# Fitting an antibody to the S1 domain of exoribonuclease 2

A binder that covers a charged surface has to replace the water it pushes away. That is the problem posed by this site on the S1 motif domain of *Vibrio vulnificus* exoribonuclease 2, where acidic, basic and amide side chains lie alongside strands bearing hydrophobic residues.

Target sequence: QTLFTGEIFDINRAGMRIRLLENGAAAFIPGSLIIDNKERIECNGDLGTVSIDKEVVYKLGDVLEVVLADVNQENRSLVAKPT

Starting antibody Fv: VH: EVQLQESGPSLVKPSQTLSLTCSVTGDSITSDSWSWIRKFPGNKLEYMGYISKSGLTYYHPSLKSRISITRDTSKNQYYLQLNSVTTEDTATYYCARYLLDYWGQGTSVTVSS VL: DIVLTQSPATLSVTPGDSVSLSCRASQSVFMILHWYQQKSHESPRLLIKYIFFRVSGIPSRFSGSGSGTDFTLSINSVETEDFGMYFCQQEVLNDVTFGGGTKLEIK

Modelled complex:
Amino acid sequence: QTLFTGEIFDINRAGMRIRLLENGAAAFIPGSLIIDNKERIECNGDLGTVSIDKEVVYKLGDVLEVVLADVNQENRSLVAKPT
Amino acid sequence: EVQLQESGPSLVKPSQTLSLTCSVTGDSITSDSWSWIRKFPGNKLEYMGYISKSGLTYYHPSLKSRISITRDTSKNQYYLQLNSVTTEDTATYYCARYLLDYWGQGTSVTVSS
Amino acid sequence: DIVLTQSPATLSVTPGDSVSLSCRASQSVFMILHWYQQKSHESPRLLIKYIFFRVSGIPSRFSGSGSGTDFTLSINSVETEDFGMYFCQQEVLNDVTFGGGTKLEIK
């Protein structure tokens, strides 16, 4: 699996979007790929934060390591997940 | 390849507990999270809940008072219990991997006196 | 719950026709919209995840489009094996719901 580094530029109720530092591509990280028990996670677009067990774990501008989960070459869409 | 197979009774009387088993092969159930879904007559699908990789559960709010999802990692199986069933629980029940990419074949359950 | 409304309920076509199936959400589901096929006496089969991403083994005649609240599954040149039910599904965190389905049937 190839590792990428992403900078979070958008957070919404469904997850977060990152820009990959290696190539400038955008990827979506759905909340379900952040943690497998979704009762524990809150993605708050108004605050720009992702919390697990009410503790902020990601915020806008944070950098994280990811792997690509899905690639659509026709429209250049990417889905990623944290390592 | 991951394969899932539901088993259990096809007929349950009202007020009893529906108990179903999902047998998983091709992967350890501790490596993923696992769901139950049902399809009512008339093709309405309802997501019931899951048991996570670590053993934590989620249940749909409408079922939360009477549903239980458990597992036995030594048998590589996970289970659905639905208490106090009524005829409205008549459905085909499916087990599926958490991301709903692998499904069992389904088992038809009728709730009738 | 986020309600997904699929239209039409039934779509009757001849093999070779191209079709579009609609799924509309009562509020934004962002990219978290998936499509399933279910043929008679079979379990659901995941076709497309996250609006656009065909699952491995799914023919290229299937494609997805849309954003936010309006989504479309397109089938170019329907084949006889494509007849059956199609469901959309969203999973914004723990709010997991399915659409009511579209039946694709032979004219």

Antibody residues carry the prefix H: for the heavy chain or L: for the light chain, while target residues have none. Numbering runs sequentially along each chain. Each variant was made from the template, meaning the best design up to that point. All structures and effects described here came from computation, and none was measured in the lab.

## 1. H:Lys53 to Asn and L:Phe53 to Val

Changing H:Lys53 to Asn in CDR-H2 and L:Phe53 to Val in CDR-L2 was expected to give a much weaker binder. In the template, the lysine's backbone hydrogen-bonded to Asp36, and the phenylalanine lay across Asp70, Val71, Asn72, Ser77, Leu78 and Val79. The variant could not be placed reliably on the target. Valine was probably too small to cover that patch, although neither mutation was tested alone.

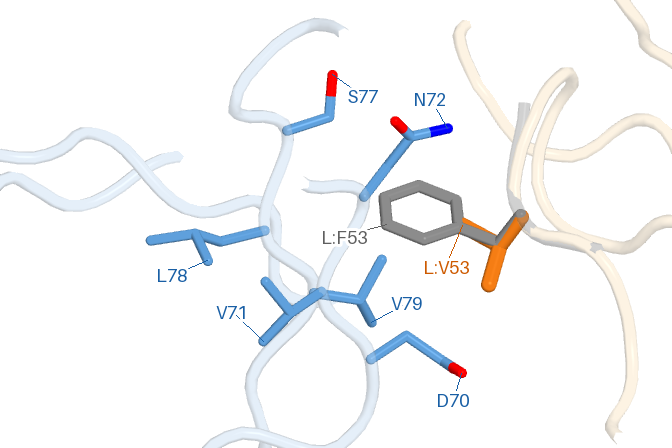
L:Phe53 to Val, overlaid on the template's pose, with the old side chain gray, the new one orange and target residues including Val71, Leu78 and Val79 blue. In every panel, a dashed line is a polar contact in that particular model; the text counts only contacts that most of the models share.

## 2. L:Ser28 to Tyr

With L:Ser28 to Tyr in CDR-L1, the antibody was expected to be a weaker binder. Serine only grazed Arg13, whereas the tyrosine made a backbone hydrogen bond to it. That added contact did not explain the decline.

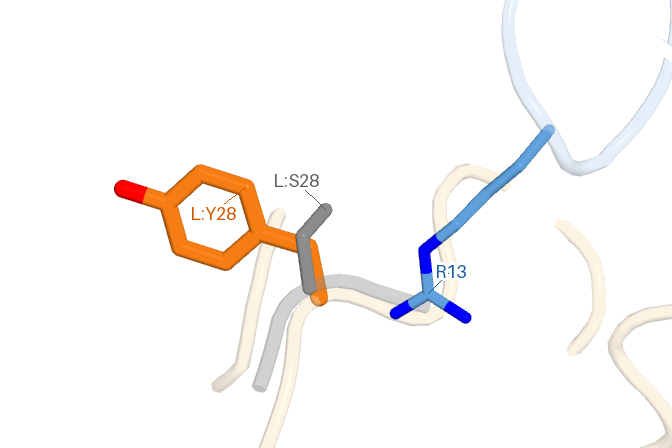
L:Ser28 to Tyr beside the target's Arg13.

## 3. H:Ser33 to Lys and H:Ser54 to Lys

H:Ser33 to Lys in CDR-H1, paired with H:Ser54 to Lys in CDR-H2, made the expected binding far weaker. H:Ser33 had hydrogen-bonded to Asp36, and H:Ser54 had brushed it. Lysines might seem natural partners for an aspartate, but no dependable model of the complex emerged. Perhaps the long side chains did not fit where small hydroxyl groups had.

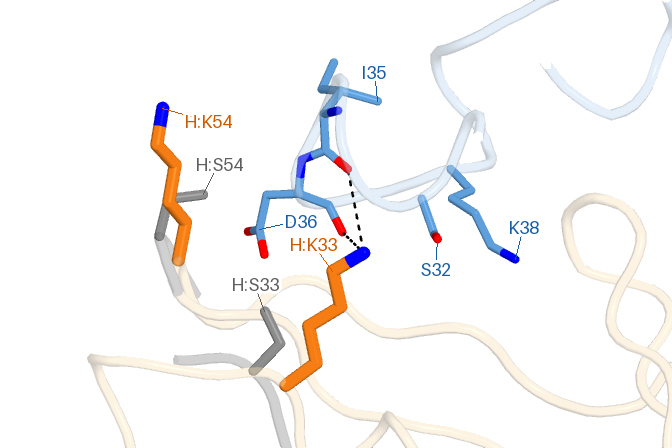
H:Ser33 to Lys and H:Ser54 to Lys, with Ser32, Ile35, Asp36 and Lys38.

## 4. H:Leu56 to Asn and L:Phe52 to Asn

This variant combined H:Leu56 to Asn in CDR-H2 with L:Phe52 to Asn in CDR-L2 and was expected to be a stronger binder. L:Asn52 gave up the ring's packing against Asn75, kept the backbone hydrogen bond to Asn72 and added a side-chain bond to it. H:Asn56 touched Asn37 more lightly than leucine had. Amides may suit these polar loops better than hydrophobic groups do. Both mutations entered the template.

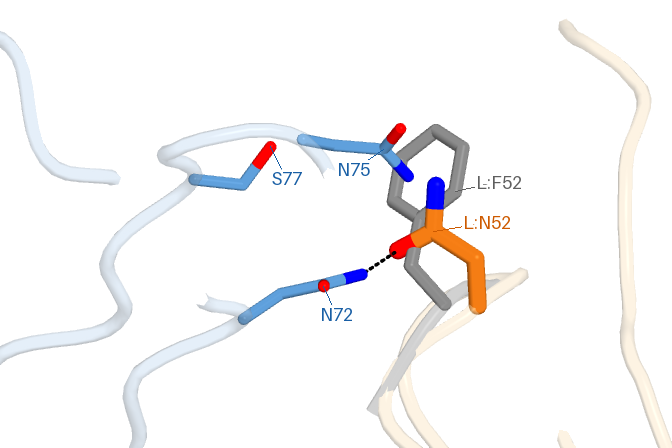
L:Phe52 to Asn near Asn72, Asn75 and Ser77.

## 5. H:Tyr98 to Phe and L:Val92 to Ala

Trimming H:Tyr98 to Phe in CDR-H3 and L:Val92 to Ala in CDR-L3 was expected to weaken binding greatly. Phenylalanine still rested against Asp36 and Lys38 but no longer against Ser32, and alanine scarcely reached Arg13, where valine had packed. Nearby, L:Leu93 traded its backbone hydrogen bond to Lys38 for contact with Arg13. Either small deletion could have loosened the fit.

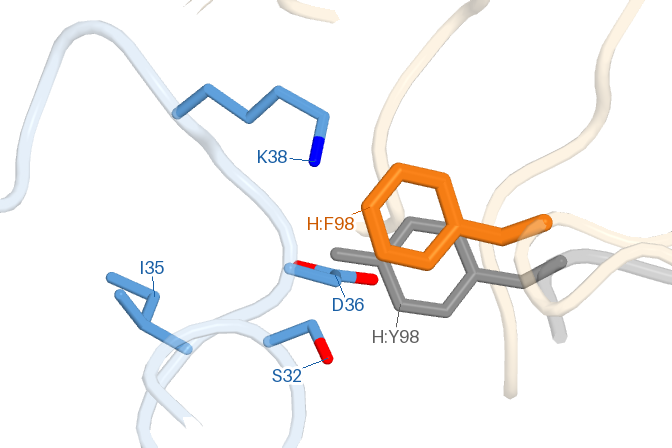
H:Tyr98 to Phe among Ser32, Ile35, Asp36 and Lys38.

## 6. H:Tyr50 to Thr and H:Ser52 to Gly

After H:Tyr50 to Thr and H:Ser52 to Gly, both in CDR-H2, a stronger binder was expected. Threonine lost the tyrosine's packing against Asn37 and its bond to the Lys38 backbone, while glycine kept only faint contact with Asp36. Elsewhere, H:Tyr98 gained a hydrogen bond to the Ser32 backbone, and L:Leu93 again swapped Lys38 for Arg13. The smaller residues may have let neighbouring loops settle more comfortably. Both were carried forward.

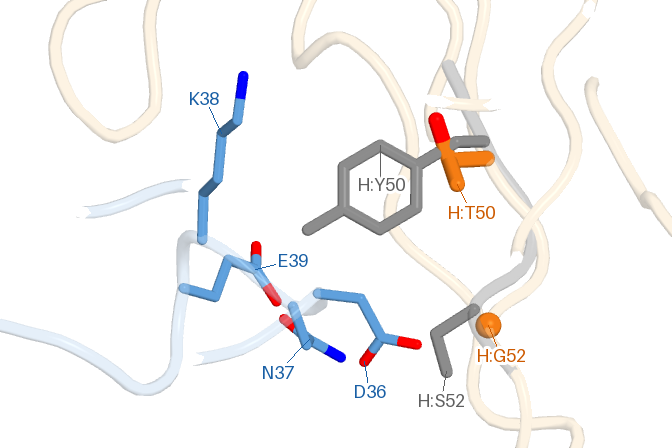
H:Tyr50 to Thr and H:Ser52 to Gly, with Asp36, Asn37, Lys38 and Glu39.

## 7. L:Arg54 to Met and L:Asn94 to His

Mutating L:Arg54 to Met in CDR-L2 and L:Asn94 to His in CDR-L3 left the expected binding about the same. Methionine forfeited a salt bridge to Glu74. Asparagine had packed against Lys38 and bonded to the Glu39 backbone; histidine packed against both and bonded to the backbones of Lys38 and Ile41. Gains and losses may have cancelled, and the template stayed unchanged.

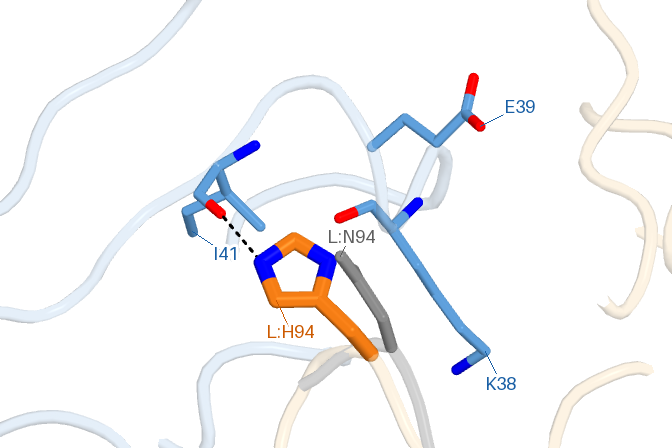
L:Asn94 to His next to Lys38, Glu39 and Ile41.

## 8. L:Glu91 to Asn

The single mutation L:Glu91 to Asn in CDR-L3 was expected to produce a weaker binder. Glutamate had made a hydrogen bond to Ser32 and a salt bridge to Lys38, while the shorter, neutral asparagine merely skimmed Ser32. L:Gln27 also lost its bond to Arg13. New packing by H:Tyr58 and L:Leu93 apparently did not compensate.

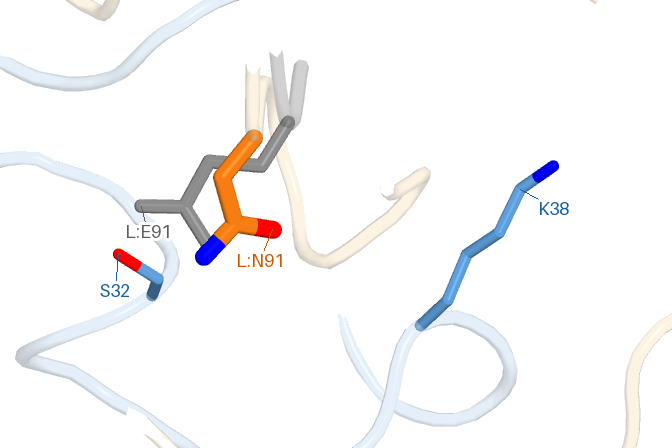
L:Glu91 to Asn with Ser32 and Lys38.

## 9. L:Phe30 to Gln and L:Arg54 to Pro

For L:Phe30 to Gln in CDR-L1 with L:Arg54 to Pro in CDR-L2, the expectation was weaker binding. The ring had covered Asn12, Arg13 and Ala14, but glutamine missed Arg13. Proline removed the Glu74 salt bridge. Variant 7 had lost that bridge at no net cost, which hinted that the missing ring or proline's rigidity mattered more.

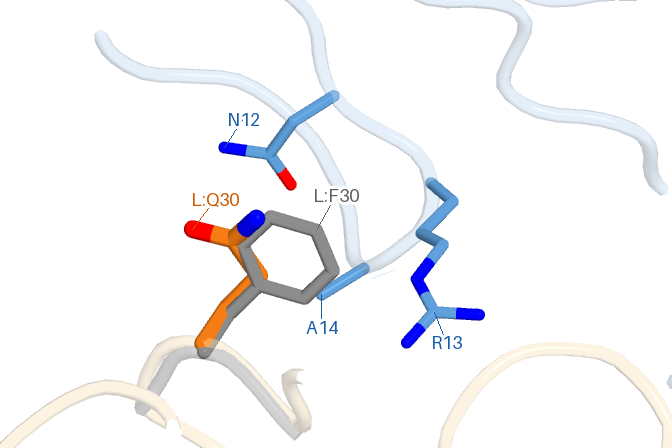
L:Phe30 to Gln beside Asn12, Arg13 and Ala14.

## 10. H:Leu99 to Gln and L:Gln27 to Asp

An antibody carrying H:Leu99 to Gln in CDR-H3 and L:Gln27 to Asp in CDR-L1 was expected to bind more weakly. Aspartate turned a hydrogen bond with Arg13 into a salt bridge. However, leucine's hydrophobic contact with Leu33 disappeared, as did the bond from H:Tyr98 to the Ser32 backbone. Water competes strongly for charged groups, so the new bridge may have repaid little of that loss.

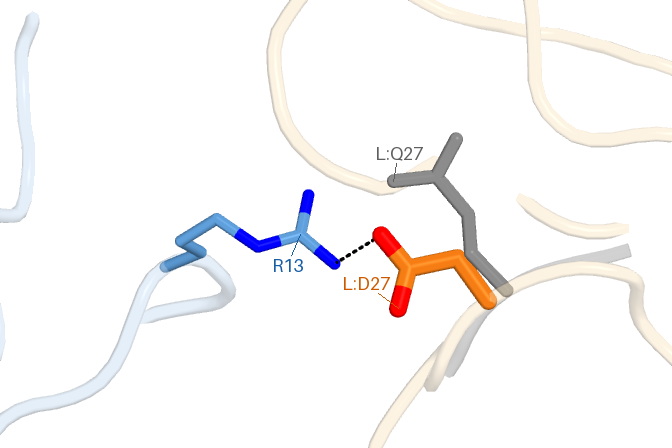
L:Gln27 to Asp near Arg13.

## 11. H:Tyr58 to Ser and H:Tyr98 to Glu

Together, H:Tyr58 to Ser in CDR-H2 and H:Tyr98 to Glu in CDR-H3 were expected to make a far weaker binder. H:Tyr58 had leaned on Glu39, and H:Tyr98 on Ser32, Asp36 and Lys38. The variant's position on the target was uncertain. Plausible causes were the loss of both rings and a new negative charge near Asp36.

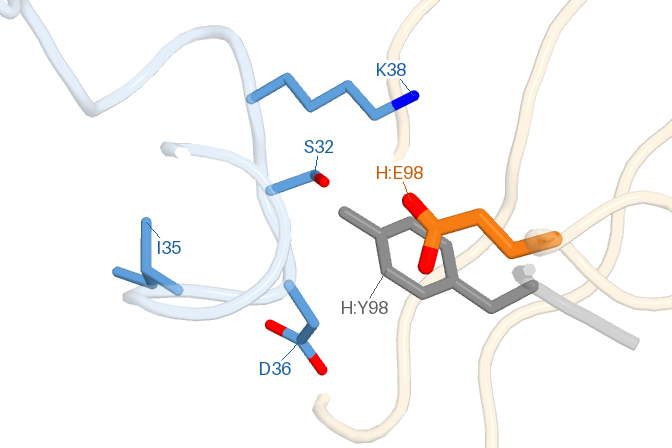
H:Tyr98 to Glu with Ser32, Ile35, Asp36 and Lys38.

## 12. H:Tyr98 to Thr and L:Tyr50 to Leu

With H:Tyr98 to Thr in CDR-H3 and L:Tyr50 to Leu in CDR-L2, the expected binding strength fell sharply. The mutations removed the ring that spanned Ser32, Asp36 and Lys38 and the one that covered Pro30 and Val79. Smaller branched side chains probably could not replace those broad faces, though there was no trustworthy structure to inspect.

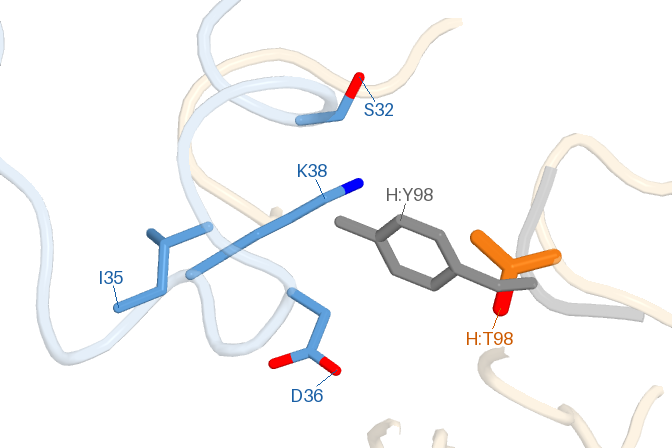
H:Tyr98 to Thr, overlaid on the template's pose, with Ser32, Ile35, Asp36 and Lys38.

## 13. H:Tyr58 to Phe and L:Leu93 to Phe

H:Tyr58 to Phe in CDR-H2 and L:Leu93 to Phe in CDR-L3 were expected to give a binder comparable to the template. H:Phe58 kept the Glu39 contact and added Lys38, suggesting that the hydroxyl was dispensable. L:Phe93 exchanged leucine's packing against Arg13 for glancing contacts with Arg13 and Cys43. Neither mutation was kept.

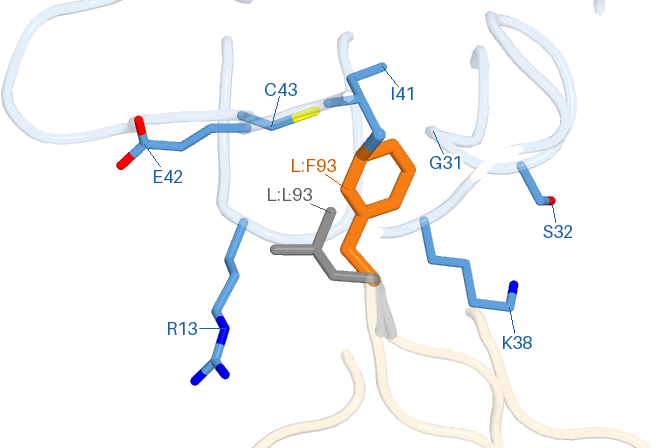
L:Leu93 to Phe amid target residues including Arg13, Ile41 and Cys43.

## 14. L:Ile32 to Ala

Shortening L:Ile32 to Ala in CDR-L1 was expected to yield a stronger binder. Isoleucine had packed against Ala14, Phe28 and Pro30, while alanine only just reached Ala14. L:Tyr50 now met Phe28 and H:Tyr58 met Lys38, although L:Glu91 lost its salt bridge to Lys38. Removing bulk may have allowed the aromatic rings a closer approach. This variant became the template.

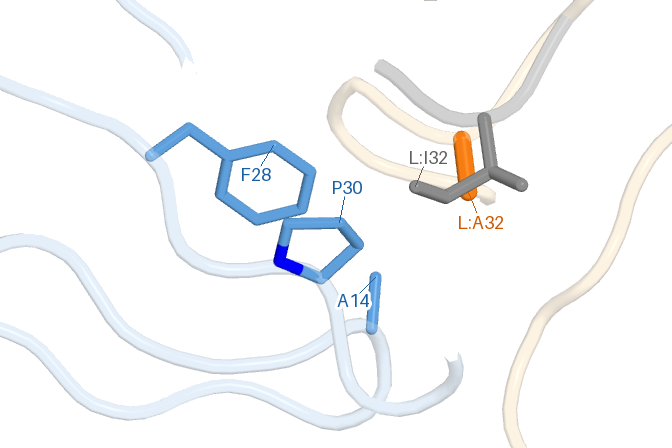
L:Ile32 to Ala with Ala14, Phe28 and Pro30.

## 15. L:Phe30 to Leu and L:Glu91 to Trp

Combining L:Phe30 to Leu in CDR-L1 with L:Glu91 to Trp in CDR-L3 led to much weaker expected binding. The ring over Asn12, Arg13 and Ala14 was gone, along with the carboxylate that bonded to Ser32. Tryptophan may also have crowded that polar spot, but the complex could not be modelled with confidence.

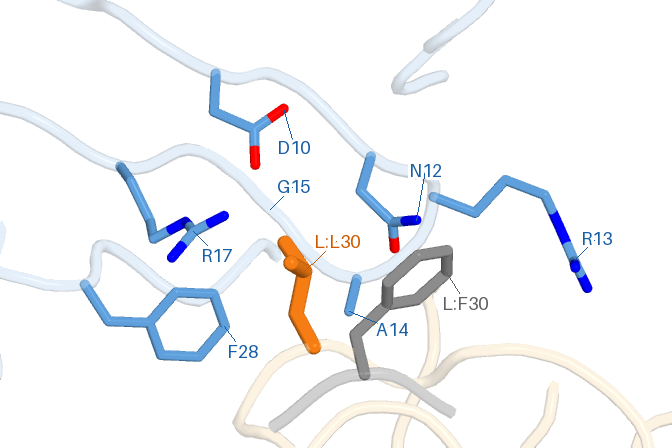
L:Phe30 to Leu near target residues including Asn12, Arg13, Ala14 and Phe28.

## 16. H:Thr50 to Tyr and L:Val92 to Ala

Reverting H:Thr50 to Tyr in CDR-H2 while changing L:Val92 to Ala in CDR-L3 was expected to give a much weaker binder. Threonine had hardly met Asp36, whereas tyrosine packed against Asp36 and Lys38 and bonded to their backbones. Meanwhile, H:Thr57 lost its backbone bond to Asn37, and H:Tyr98 its bonds to the Ser32 and Ile35 backbones. Alanine surrendered most of valine's contact with Arg13 and Ala14. The tyrosine may have displaced its neighbours, but the alanine, shared with variant 5, was also suspect.

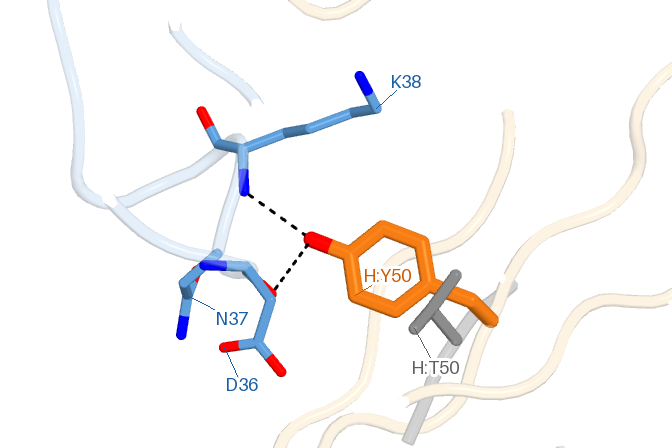
H:Thr50 to Tyr beside Asp36, Asn37 and Lys38.

## What this target wants from a binder

The best design was variant 14, expected to be a much stronger binder than the starting antibody. It carried H:Tyr50 to Thr, H:Ser52 to Gly, H:Leu56 to Asn, L:Ile32 to Ala and L:Phe52 to Asn.

Final sequence: VH: EVQLQESGPSLVKPSQTLSLTCSVTGDSITSDSWSWIRKFPGNKLEYMGTIGKSGNTYYHPSLKSRISITRDTSKNQYYLQLNSVTTEDTATYYCARYLLDYWGQGTSVTVSS VL: DIVLTQSPATLSVTPGDSVSLSCRASQSVFMALHWYQQKSHESPRLLIKYINFRVSGIPSRFSGSGSGTDFTLSINSVETEDFGMYFCQQEVLNDVTFGGGTKLEIK

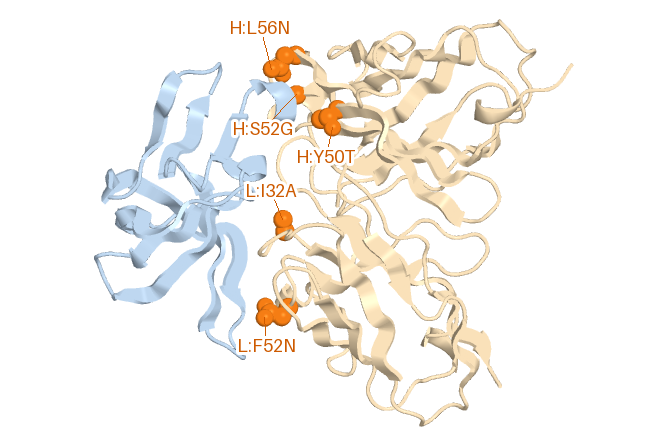
The final complex, with the target pale blue, the antibody pale orange and side chains that differ from the start as orange spheres.

The predictions favored aromatic faces spread across the site: L:Phe53 on the patch around Val71 and Val79, L:Tyr50 on Phe28 and Pro30, L:Phe30 on the Arg13 loop, and H:Tyr98 by Ser32 and Asp36, where it also bonded to the target's backbone. Aliphatic side chains at L:Val92 and H:Leu99 supported them. Because these positions were changed only in pairs of mutations, their individual importance remained an inference.

Between the rings, the models preferred hydrogen-bonding partners, namely H:Ser33 for Asp36, L:Glu91 for Ser32 and L:Asn52 for Asn72. They also favored small residues at L:32 and, jointly, at H:50 and H:52.

The predictions argued against shrinking those aromatic anchors, crowding Asp36 with lysines, and placing tyrosine at L:28. An extra contact or salt bridge did not guarantee stronger predicted binding, particularly when neighbouring hydrogen bonds were lost along the way.